# Designing a minibinder for PrsA, one mutation at a time

A tyrosine on one of PrsA's helices gives this site its character. It sits near a phenylalanine and an asparagine, and the starting binder lays a tyrosine of its own against all three. Around this greasy patch the surface turns acidic, with glutamates spread over several helices. A good binder has to satisfy both.

The target is the foldase protein PrsA from Bacillales, which helps secreted proteins fold outside the cell membrane. The binder is a 77-residue minibinder. Everything below, structures and outcomes alike, is computed; nothing was measured in a lab.

Target sequence: MKKSFLTFTLAASVLTLSACSDSGDEKAIVTSDVGDITKNELYEEMKTSIGEQAIQILLIEKVLADKYEVTDKEVDAEYDSNKEELGEEFDQFLTQNNQTEESYKKVIRLNLLQEKALTEGIEVSDQEIQDYYDRQGTELNARHILVADEETATSLKKQLDEGGDFAKLAEENSTDTGSAANGGNVDWFGPGAMVPEFEEAAYGLEVDEISEPIASEYGFHIIQVLEKRQIEDQPALEDQKEELRTEIALSKADQTTLLPKVADLMKEANVEIKDKDLEGALDDILNPETPKVPAE

Starting binder: KRLPVVVLFNPDGGIFVDFKKYKKVVEKFMRKMKKKGLTFDEVEDELREVLKEVFPDLSESQINFLLYFAKLYLKRR

Here is the predicted structure of the unmutated complex.
Amino acid sequence: MKKSFLTFTLAASVLTLSACSDSGDEKAIVTSDVGDITKNELYEEMKTSIGEQAIQILLIEKVLADKYEVTDKEVDAEYDSNKEELGEEFDQFLTQNNQTEESYKKVIRLNLLQEKALTEGIEVSDQEIQDYYDRQGTELNARHILVADEETATSLKKQLDEGGDFAKLAEENSTDTGSAANGGNVDWFGPGAMVPEFEEAAYGLEVDEISEPIASEYGFHIIQVLEKRQIEDQPALEDQKEELRTEIALSKADQTTLLPKVADLMKEANVEIKDKDLEGALDDILNPETPKVPAE
Amino acid sequence: KRLPVVVLFNPDGGIFVDFKKYKKVVEKFMRKMKKKGLTFDEVEDELREVLKEVFPDLSESQINFLLYFAKLYLKRR
């Protein structure tokens, strides 16, 4: 929490208190020998500090919840999953971020609503889910040759197709110092361990198949999968099918669509800010320059 | 498992964190951890500093929130 909530002046607070609003807003919520704090004083301090952010969060949740459904059961399941994954660290993590179970469940609910908005209209076939599941349960043992330019990679591919020795060519030509001396071997890996271009190519290969040159931020790879194995502890597909569907849909989603969707829903809801101190709270949402995700 | 989508706000109004950029940073750290056999605790301070560099306009509390979700995501993977 910021120091500003601790530093309001008694002189300003006393004058505000004597100006009075409704009687319920003037009753003390804290008493002391140096003065009381009223409900209205606390509200005004909070509004000055975080009022615009609070309005944005509340309204985003309201307009998304009007269109998309997230059940308490879904929220509770995600909460319990996060708690299990963090174990003993979970309670400390909530405390360090000034979260309670209740407030964290509100964050979860908002996140799930945003995911439904992002994935609206994105289809994921049963075959895509099966393929994704199979990849998640599969590790590959592979080797590669990394070179700086495509012409060199093409020449190496041709030599390999003509019976060249992959290990020797890797030792002589590969710029990947982590594997070059070991015949290009990168050992066993699963999803998430390699750069995306390498991973996609490797999982698309048959055993012993040698890839075309594969471009990445590091240059050009020639990849060969030597073995595939299944992990032993993969949860059953039926126990995670909807989670996998969401993961695949989010991978297809254009993240830049979320803010425009929220803005359209707010306009459809005829949002009107009646508090002059908060009148600019929605400007960045309702009059956006649509953020573009930078190409990398 | 997936990194949560997060809408973050600052004192000047709402901003929308560049989630693609955030995801790339977190996934790069995941690969570093696996490759070096590091734990999240061993890389947490480095990840915090990188997030501050990538998102210089966010407050300390907003960076803590990004790190919070990164920690959850890294534990899942």
């Amino acid at each position: 929490m910021k120091k500003s909530f601790l530093t309001f002046t008694l002189a300003a607070s006393v004058l505000t208190l004597s100006a009075c609003s409704d009687s319920g807003d003037e009753k003390a919520i804290v008493t002391s020998d140096v003065g009381d704090i009223t409900k209205n004083e606390l509200y005004e301090e909070m509004k000055t500090s975080i009022g615009e952010q609070a309005i944005q969060i509340l309204l985003i949740e309201k307009v998304l919840a009007d269109k998309y459904e997230v059940t308490d059961k879904e929220v509770d399941a995600e909460y319990d999953s996060n708690k299990e994954e963090l174990g003993e660290e979970f309670d400390q993590f909530l405390t360090q971020n000034n979260q309670t179970e209740e407030s964290y469940k509100k964050v979860i609910r908002l996140n799930l609503l945003q995911e439904k908005a992002l994935t609206e209209g994105i289809e994921v076939s049963d075959q895509e889910i099966q393929d994704y599941y199979d990849r998640q349960g599969t590790e590959l043992n592979a080797r590669h040759i990394l070179v700086a330019d495509e012409e060199t990679a093409t020449s190496l591919k041709k030599q390999l197709d003509e019976g060249g020795d992959f290990a020797k060519l890797a030792e002589e030509n590969s710029t990947d110092t982590g594997s070059a001396a070991n015949g290009g071997n990168v050992d066993w890996f699963g999803p998430g361990a390699m750069v995306p271009e390498f991973e996609e190519a490797a999982y698309g290969l048959e055993v012993d198949e040698i890839s075309e040159p594969i471009a990445s931020e590091y240059g050009f790879h020639i990849i060969q999968v030597l073995e595939k194995r299944q992990i032993e502890d993969q949860p059953a597909l039926e126990d995670q099918k909807e989670e996998l569907r969401t993961e695949i849909a989010l991978s297809k989603a254009d993240q830049t669509t979320l803010l425009p969707k929220v803005a359209d829903l707010m306009k459809e809801a005829n949002v009107e800010i009646k508090d002059k101190d908060l009148e600019g709270a929605l400007d960045d949402i309702l009059n956006p320059e649509t953020p573009k995700v930078p190409a990398e | 498992k997936r990194l949560p989508v997060v809408v973050l706000f600052n004192p000047d109004g709402g901003i929308f964190v560049d989630f693609k950029k955030y995801k790339k940073v977190v996934e790069k750290f995941m690969r570093k951890m696996k490759k070096k056999g590091l734990t999240f605790d061993e890389v947490e301070d480095e990840l915090r500093e990188v997030l501050k560099e990538v998102f210089p306009d966010l407050s300390e509390s907003q960076i803590n929130f990004l790190l919070y979700f990164a920690k959850l995501y890294l534990k899942r993977r």

The target's distinctive tyrosine is Y104, and its neighbors are F93 and N97. The binder reaches them with Y68, on its third helix. Nearby, binder residues K71 and K75 form salt bridges with the target's E89. At the other end of the interface, the binder's first loop runs along target residues N111, Q114, E115 and L118.

Each design below changes the best design so far, and its mutations are kept only if the prediction improves.

## V7S and F65M

Two binder residues change together. V7, in the first loop, rests on the target's Q114. F65, on helix 3, sits against V107. Serine is smaller and more polar than valine, while methionine swaps a flat ring for a flexible chain.

The double variant's predicted grip on the target is far looser than before, so neither mutation is kept. The model settles on no reliable placement for the new side chains. Both swaps give up hydrophobic character or shape, but this pair can't say which matters more.

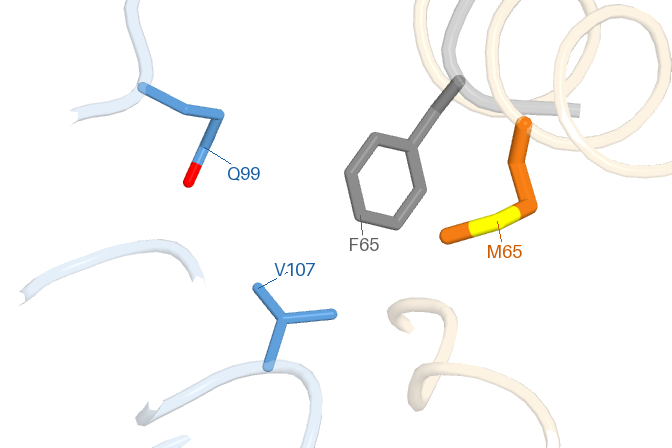
F65M on the binder, laid onto the earlier design's pose, near target residues Q99 and V107 (old side chain gray, new one orange, target blue). The close-ups each come from a single predicted structure, whose polar contacts are dashed; the text follows the consensus of the predictions, so the two can differ.

## L67M and K75E

L67 lies on helix 3 with no steady contact to the target. K75, just past that helix, rests on the target's L86 and forms a salt bridge with E89. The mutations make L67 a methionine and turn K75 from a positive charge into a negative one.

Together, L67M and K75E likely disfavor complex formation, and strongly. The best design so far stays as it was. There is no dependable pose to read, but a glutamate at 75 would face E89 with like charge, a plausible cause that the pairing leaves unproven.

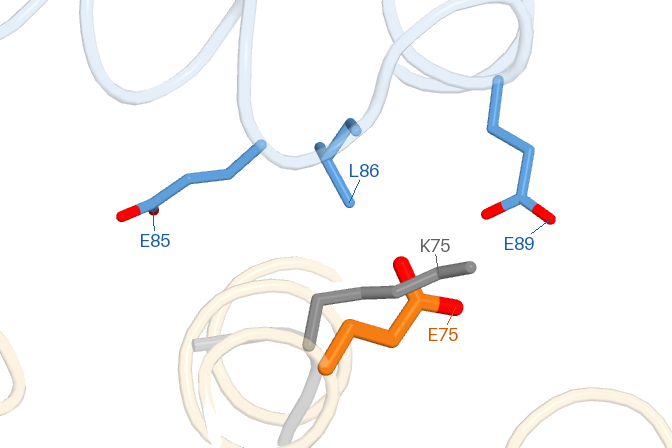
K75E on the binder, laid onto the earlier design's pose, with target residues E85, L86 and E89.

## V7S

Here V7S is made alone. The valine still rests on the target's Q114, and serine would put a small hydroxyl-bearing side chain in its place.

Our model estimated that V7S greatly diminished binding, and the mutation is dropped. Again the serine has no trustworthy placement. In this background, then, V7S is enough by itself to spoil the prediction, perhaps because the loop loses hydrophobic surface. What F65M added to the earlier pair remains open.

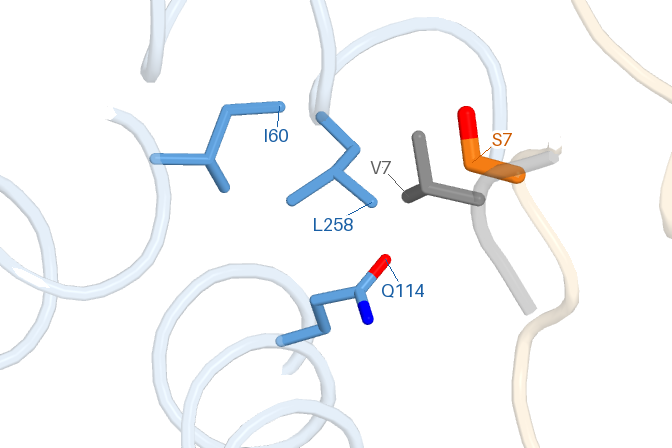
V7S on the binder, laid onto the earlier design's pose, with target residues I60, Q114 and L258.

## F19N

F19 is on the binder's first helix, where its ring lies against the target's Q255. Asparagine is smaller and polar, and could in principle suit a glutamine.

Summary line: F19N and binding to the target. Predicted direction: steeply downward. The best design so far is unchanged. The model finds no convincing pose for N19, so no contacts explain the drop directly. A likely reason is the loss of the large hydrophobic ring.

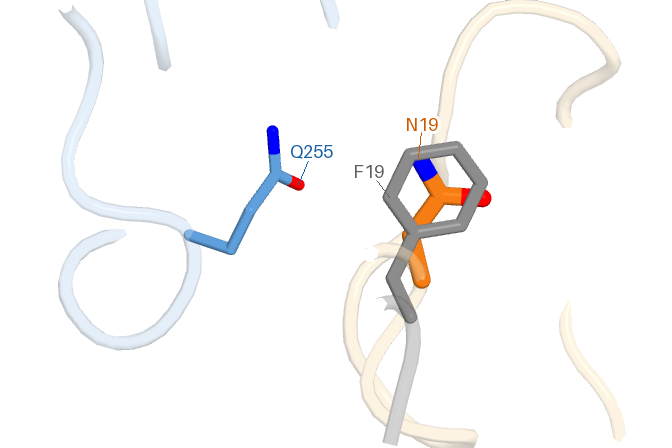
F19N on the binder, laid onto the earlier design's pose, with target residue Q255.

## F9L and Y68R

F9, in the first loop, touches the target's Q53, Q56, I57 and I60. Y68 covers F93, N97 and Y104. The first mutation keeps a hydrophobic side chain but removes the ring; the second puts a positive charge in the aromatic patch.

The variant's grip on the target is predicted to be far looser than before, and both changes are discarded. No clear pose emerges for either residue. Arginine's charge seems a poor match for a patch containing F93, though F9L may share the blame.

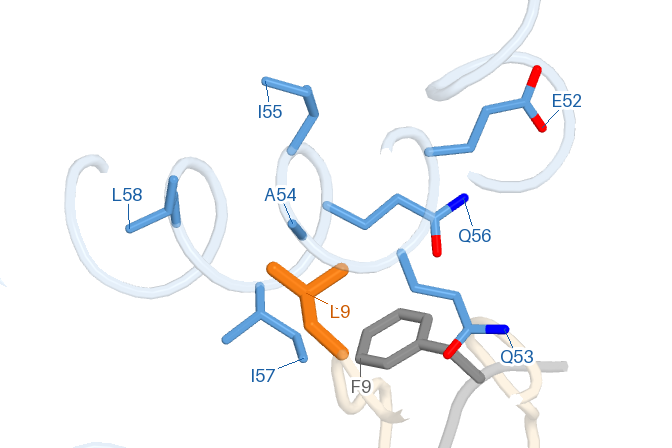
F9L on the binder, laid onto the earlier design's pose, near target residues including Q53, Q56 and I57.

## V5K

V5 sits in the first loop, against the target's E115 and L118, and its backbone hydrogen-bonds to N111. Lysine brings a long, charged side chain. It might pair with E115, but it would also have to sit near L118.

V5K likely disfavors complex formation by a wide margin, so valine stays. The lysine has no reliable modelled position. The prediction suggests that a compact hydrophobic side chain matters more here than another positive charge.

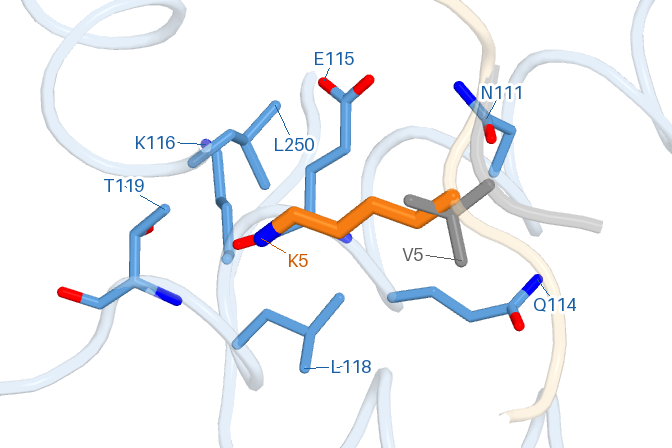
V5K on the binder, laid onto the earlier design's pose, with target residues including N111, E115 and L118.

## Y68F

This mutation returns to Y68, which touches the target's F93, N97 and Y104. Phenylalanine keeps the ring and removes only the hydroxyl.

Our model estimated that Y68F greatly boosted binding, and F68 is carried forward. The new ring touches L86, F90, F93 and Y104, and no longer N97. Elsewhere, V7 gains L110, R31 gains V195 and K34 gains G192, while K1 loses its salt bridge with E243. The likely reason is that a ring without a polar group better suits a mostly hydrophobic patch.

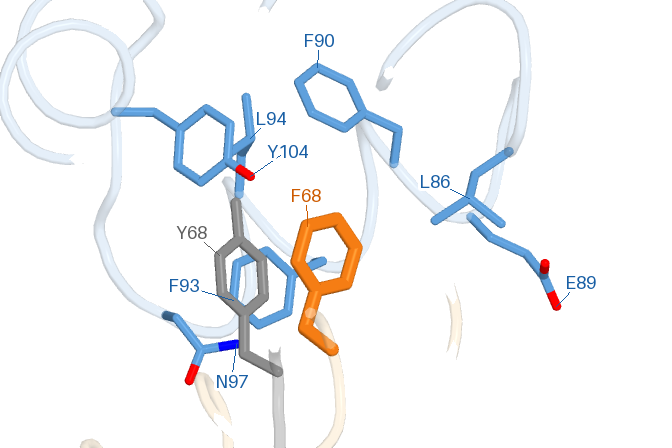
Y68F on the binder, with target residues including L86, F90, F93 and Y104.

## K35R and F65W

In the best design so far, K35 on helix 1 has no steady contact with the target. F65, one helical turn before F68, touches F93, Q99 and Y104. Arginine keeps the positive charge at 35, and tryptophan widens the aromatic surface at 65.

Summary line: K35R with F65W and binding to the target. Predicted direction: upward. Both mutations are kept. W65 holds the old contacts and adds V107. R35 hydrogen-bonds to the backbone of V186 and touches V186, A193 and M194. Some contacts disappear, including V7 on Q114. Larger side chains reaching more of the target may explain the gain, but the pair doesn't divide the credit.

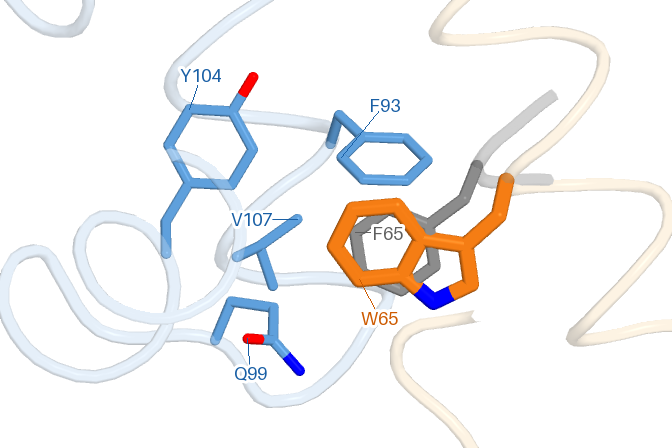
F65W on the binder, with target residues F93, Q99, Y104 and V107.

## L72N

L72, also on helix 3, rests on the target's N82 and L86. Asparagine is close to leucine in size but polar.

The L72N variant's grip on the target is predicted to be far looser than before, and leucine stays. With no steady pose for N72, the contacts can't say more. Losing a hydrophobic partner for L86 is the simplest explanation.

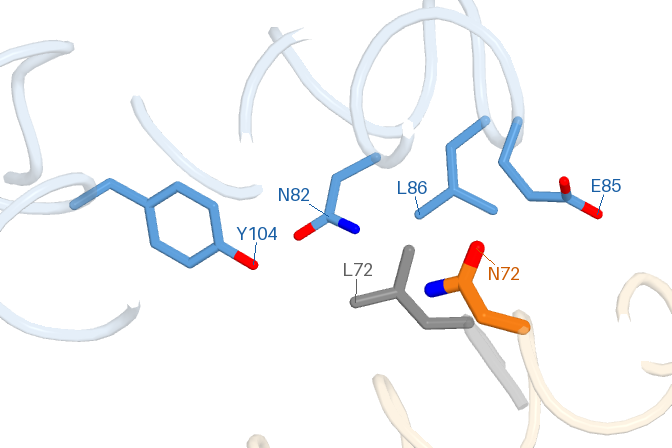
L72N on the binder, laid onto the earlier design's pose, with target residues N82, E85, L86 and Y104.

## V7S and F16R

V7S comes back, this time in the improved design, where V7 no longer has a steady contact with the target. F16, in a loop, has none either. Arginine at 16 adds a positive charge.

Together, V7S and F16R likely leave complex formation about as it was, so they aren't carried forward. S7 makes only marginal contact with Q114 and L258. R16 forms a salt bridge with D284, and R77 forms one with E247, while R35 loses V186. These shifts may offset one another. The pair also can't show whether serine alone is now harmless.

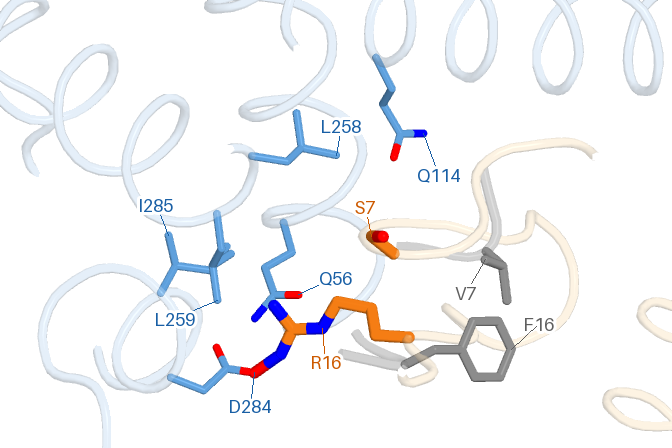
V7S and F16R on the binder, with target residues including Q114, L258 and D284.

## R2H and W65L

R2, near the start of the binder, forms salt bridges with the target's E115 and E243 and rests on T246, E247 and L250. W65 covers F93, Q99, Y104 and V107. Histidine carries less positive charge than arginine, and leucine is hydrophobic without a ring.

Our model estimated that the two mutations diminished binding, so the best design so far keeps R2 and W65. H2 still hydrogen-bonds to E115 and E243, but L65 has only slight contact with F93, Y104 and V107. The thinner aromatic cover is a likely factor, though R2H could contribute.

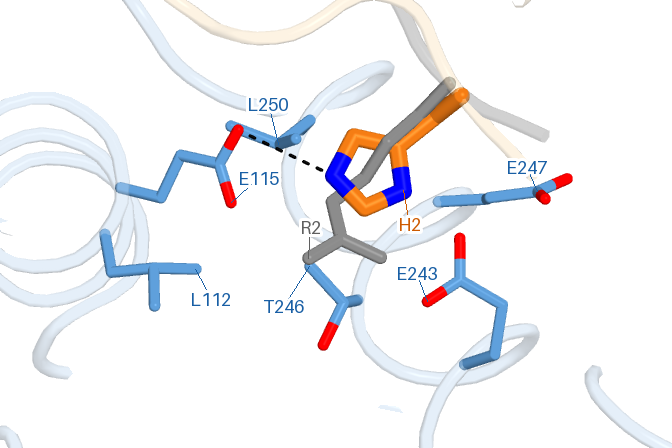
R2H on the binder, with target residues including E115, E243, E247 and L250.

## L72F

L72 still sits on the target's N82 and L86. Phenylalanine is hydrophobic too, but bulkier and flat.

Summary line: L72F and binding to the target. Predicted direction: steeply downward. Leucine is retained. F72 keeps both contacts and adds E85, so its own surroundings don't explain the result. Farther away, R35 loses its hydrogen bond to V186 and its contacts with V186 and A193. The larger ring may disturb the fit of the whole binder.

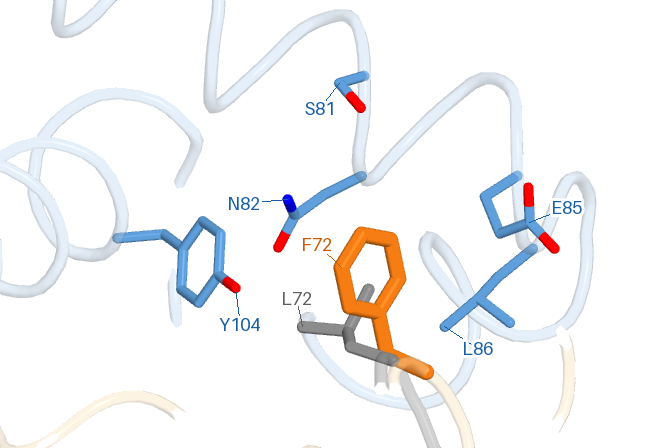
L72F on the binder, with target residues S81, N82, E85, L86 and Y104.

## F19L and M30L

Two helix 1 residues change. F19 lies against the target's Q255, and M30 against G192. Both become leucine, which stays hydrophobic but lacks phenylalanine's ring and methionine's longer reach.

The variant's grip on the target is predicted to be looser than before, and neither leucine is kept. Both still touch their old partners, and L19 adds a backbone hydrogen bond to Q255. V5, however, loses its backbone hydrogen bond to N111. The contacts don't settle which mutation does the harm.

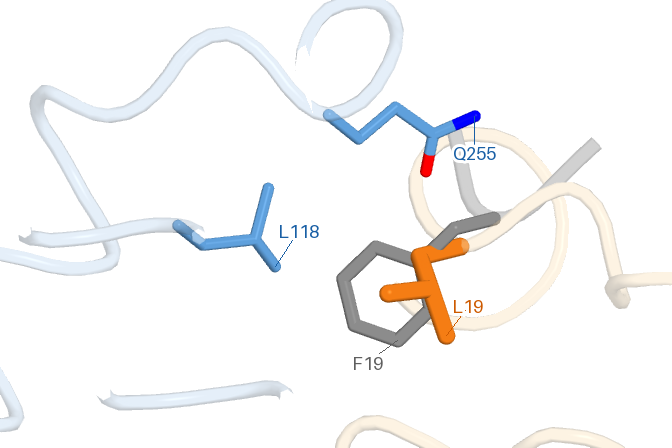
F19L on the binder, with target residues L118 and Q255.

## K1P and F16R

K1 now forms a salt bridge with the target's E85 and a backbone hydrogen bond to E247. F16 still has no steady contact. Proline removes the charge at 1, while arginine adds one at 16.

K1P with F16R likely leaves complex formation nearly unaffected, and the best design so far stands. P1 has only faint contact with E243 and E247, and R16 with D284. V7 gains L259, and L72 gains E85. Such small gains may make up for K1's lost salt bridge.

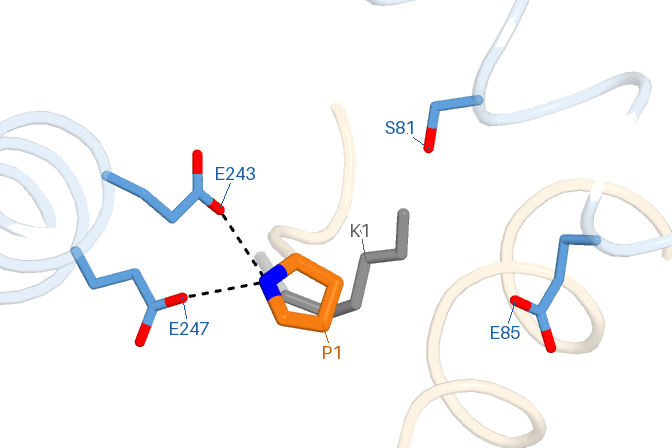
K1P on the binder, with target residues S81, E85, E243 and E247.

## W65M

W65 spans the target's F93, Q99, Y104 and V107. Methionine is hydrophobic and flexible but has no ring, and here it is tested alone.

Our model estimated that W65M diminished binding, so tryptophan remains. M65 keeps only F93. The likely reason is that a slim chain can't cover what the broad aromatic side chain did.

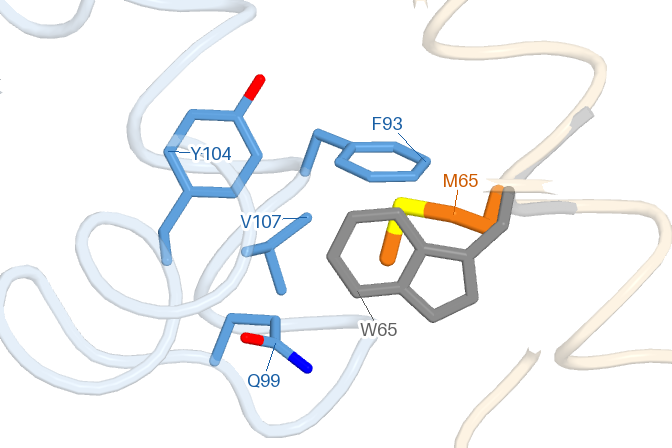
W65M on the binder, with target residues F93, Q99, Y104 and V107.

## F68Y

F68 touches the target's L86, F90, F93 and Y104. This mutation puts the hydroxyl back on the ring, now with W65 and R35 in place.

Summary line: F68Y and binding to the target. Predicted direction: downward. Phenylalanine stays. Y68 gains a hydrogen bond to Y104 but loses F90, and K1 loses its backbone hydrogen bond to E247. The new hydrogen bond apparently doesn't repay the cost of a polar group in this patch.

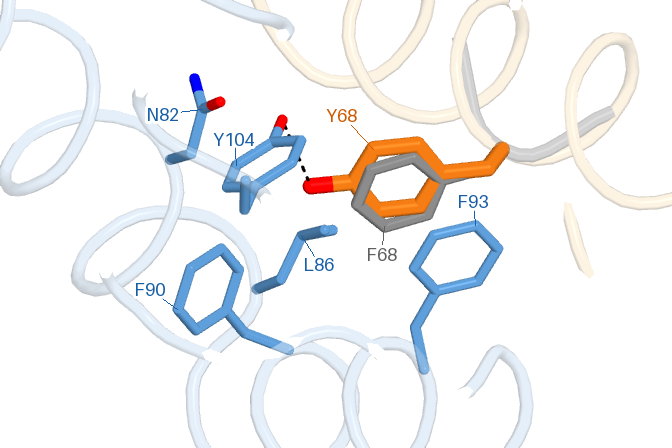
F68Y on the binder, with target residues N82, L86, F90, F93 and Y104.

## The best design

The overall best carries K35R, F65W and Y68F, and is predicted to bind far better than the starting design.

Final binder: KRLPVVVLFNPDGGIFVDFKKYKKVVEKFMRKMKRKGLTFDEVEDELREVLKEVFPDLSESQINWLLFFAKLYLKRR

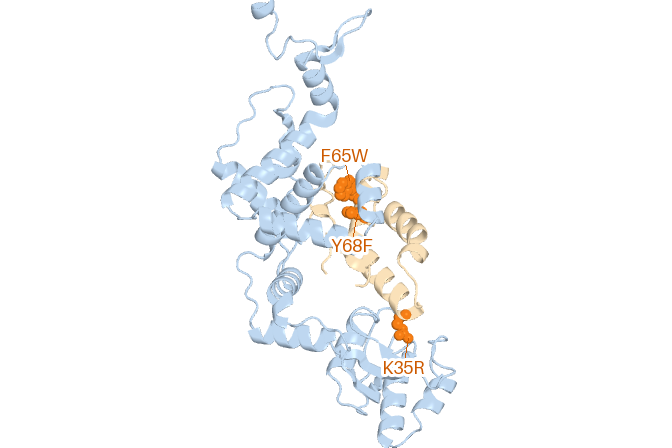
The whole final complex, with the target pale blue, the binder pale orange and the side chains that differ from the start shown as orange spheres.

## What this target wants from a binder

The predictions favor a hydrophobic, aromatic helix 3 over the patch around F93 and Y104. Position 68 wants phenylalanine: tyrosine falls short in both backgrounds tested, and arginine failed alongside F9L. Position 65 wants tryptophan, with methionine worse on its own. Position 72 wants leucine, since both a polar and a bulkier replacement are predicted to hurt badly.

In the first loop, position 5 favors valine over lysine. Position 7 depends on context: serine was costly in the starting design but tolerated later, alongside F16R. On helix 1, phenylalanine at 19 beats asparagine, and probably leucine. Arginine at 35 looks useful through V186, though it was never tested apart from F65W.

Around the patch, positive side chains suit the glutamates. R2 meets E115 and E243, while K71 and K75 meet E89. The charge at position 1 looks less essential. What to avoid is polar or charged groups in the hydrophobic patch, and probably negative charge facing E89.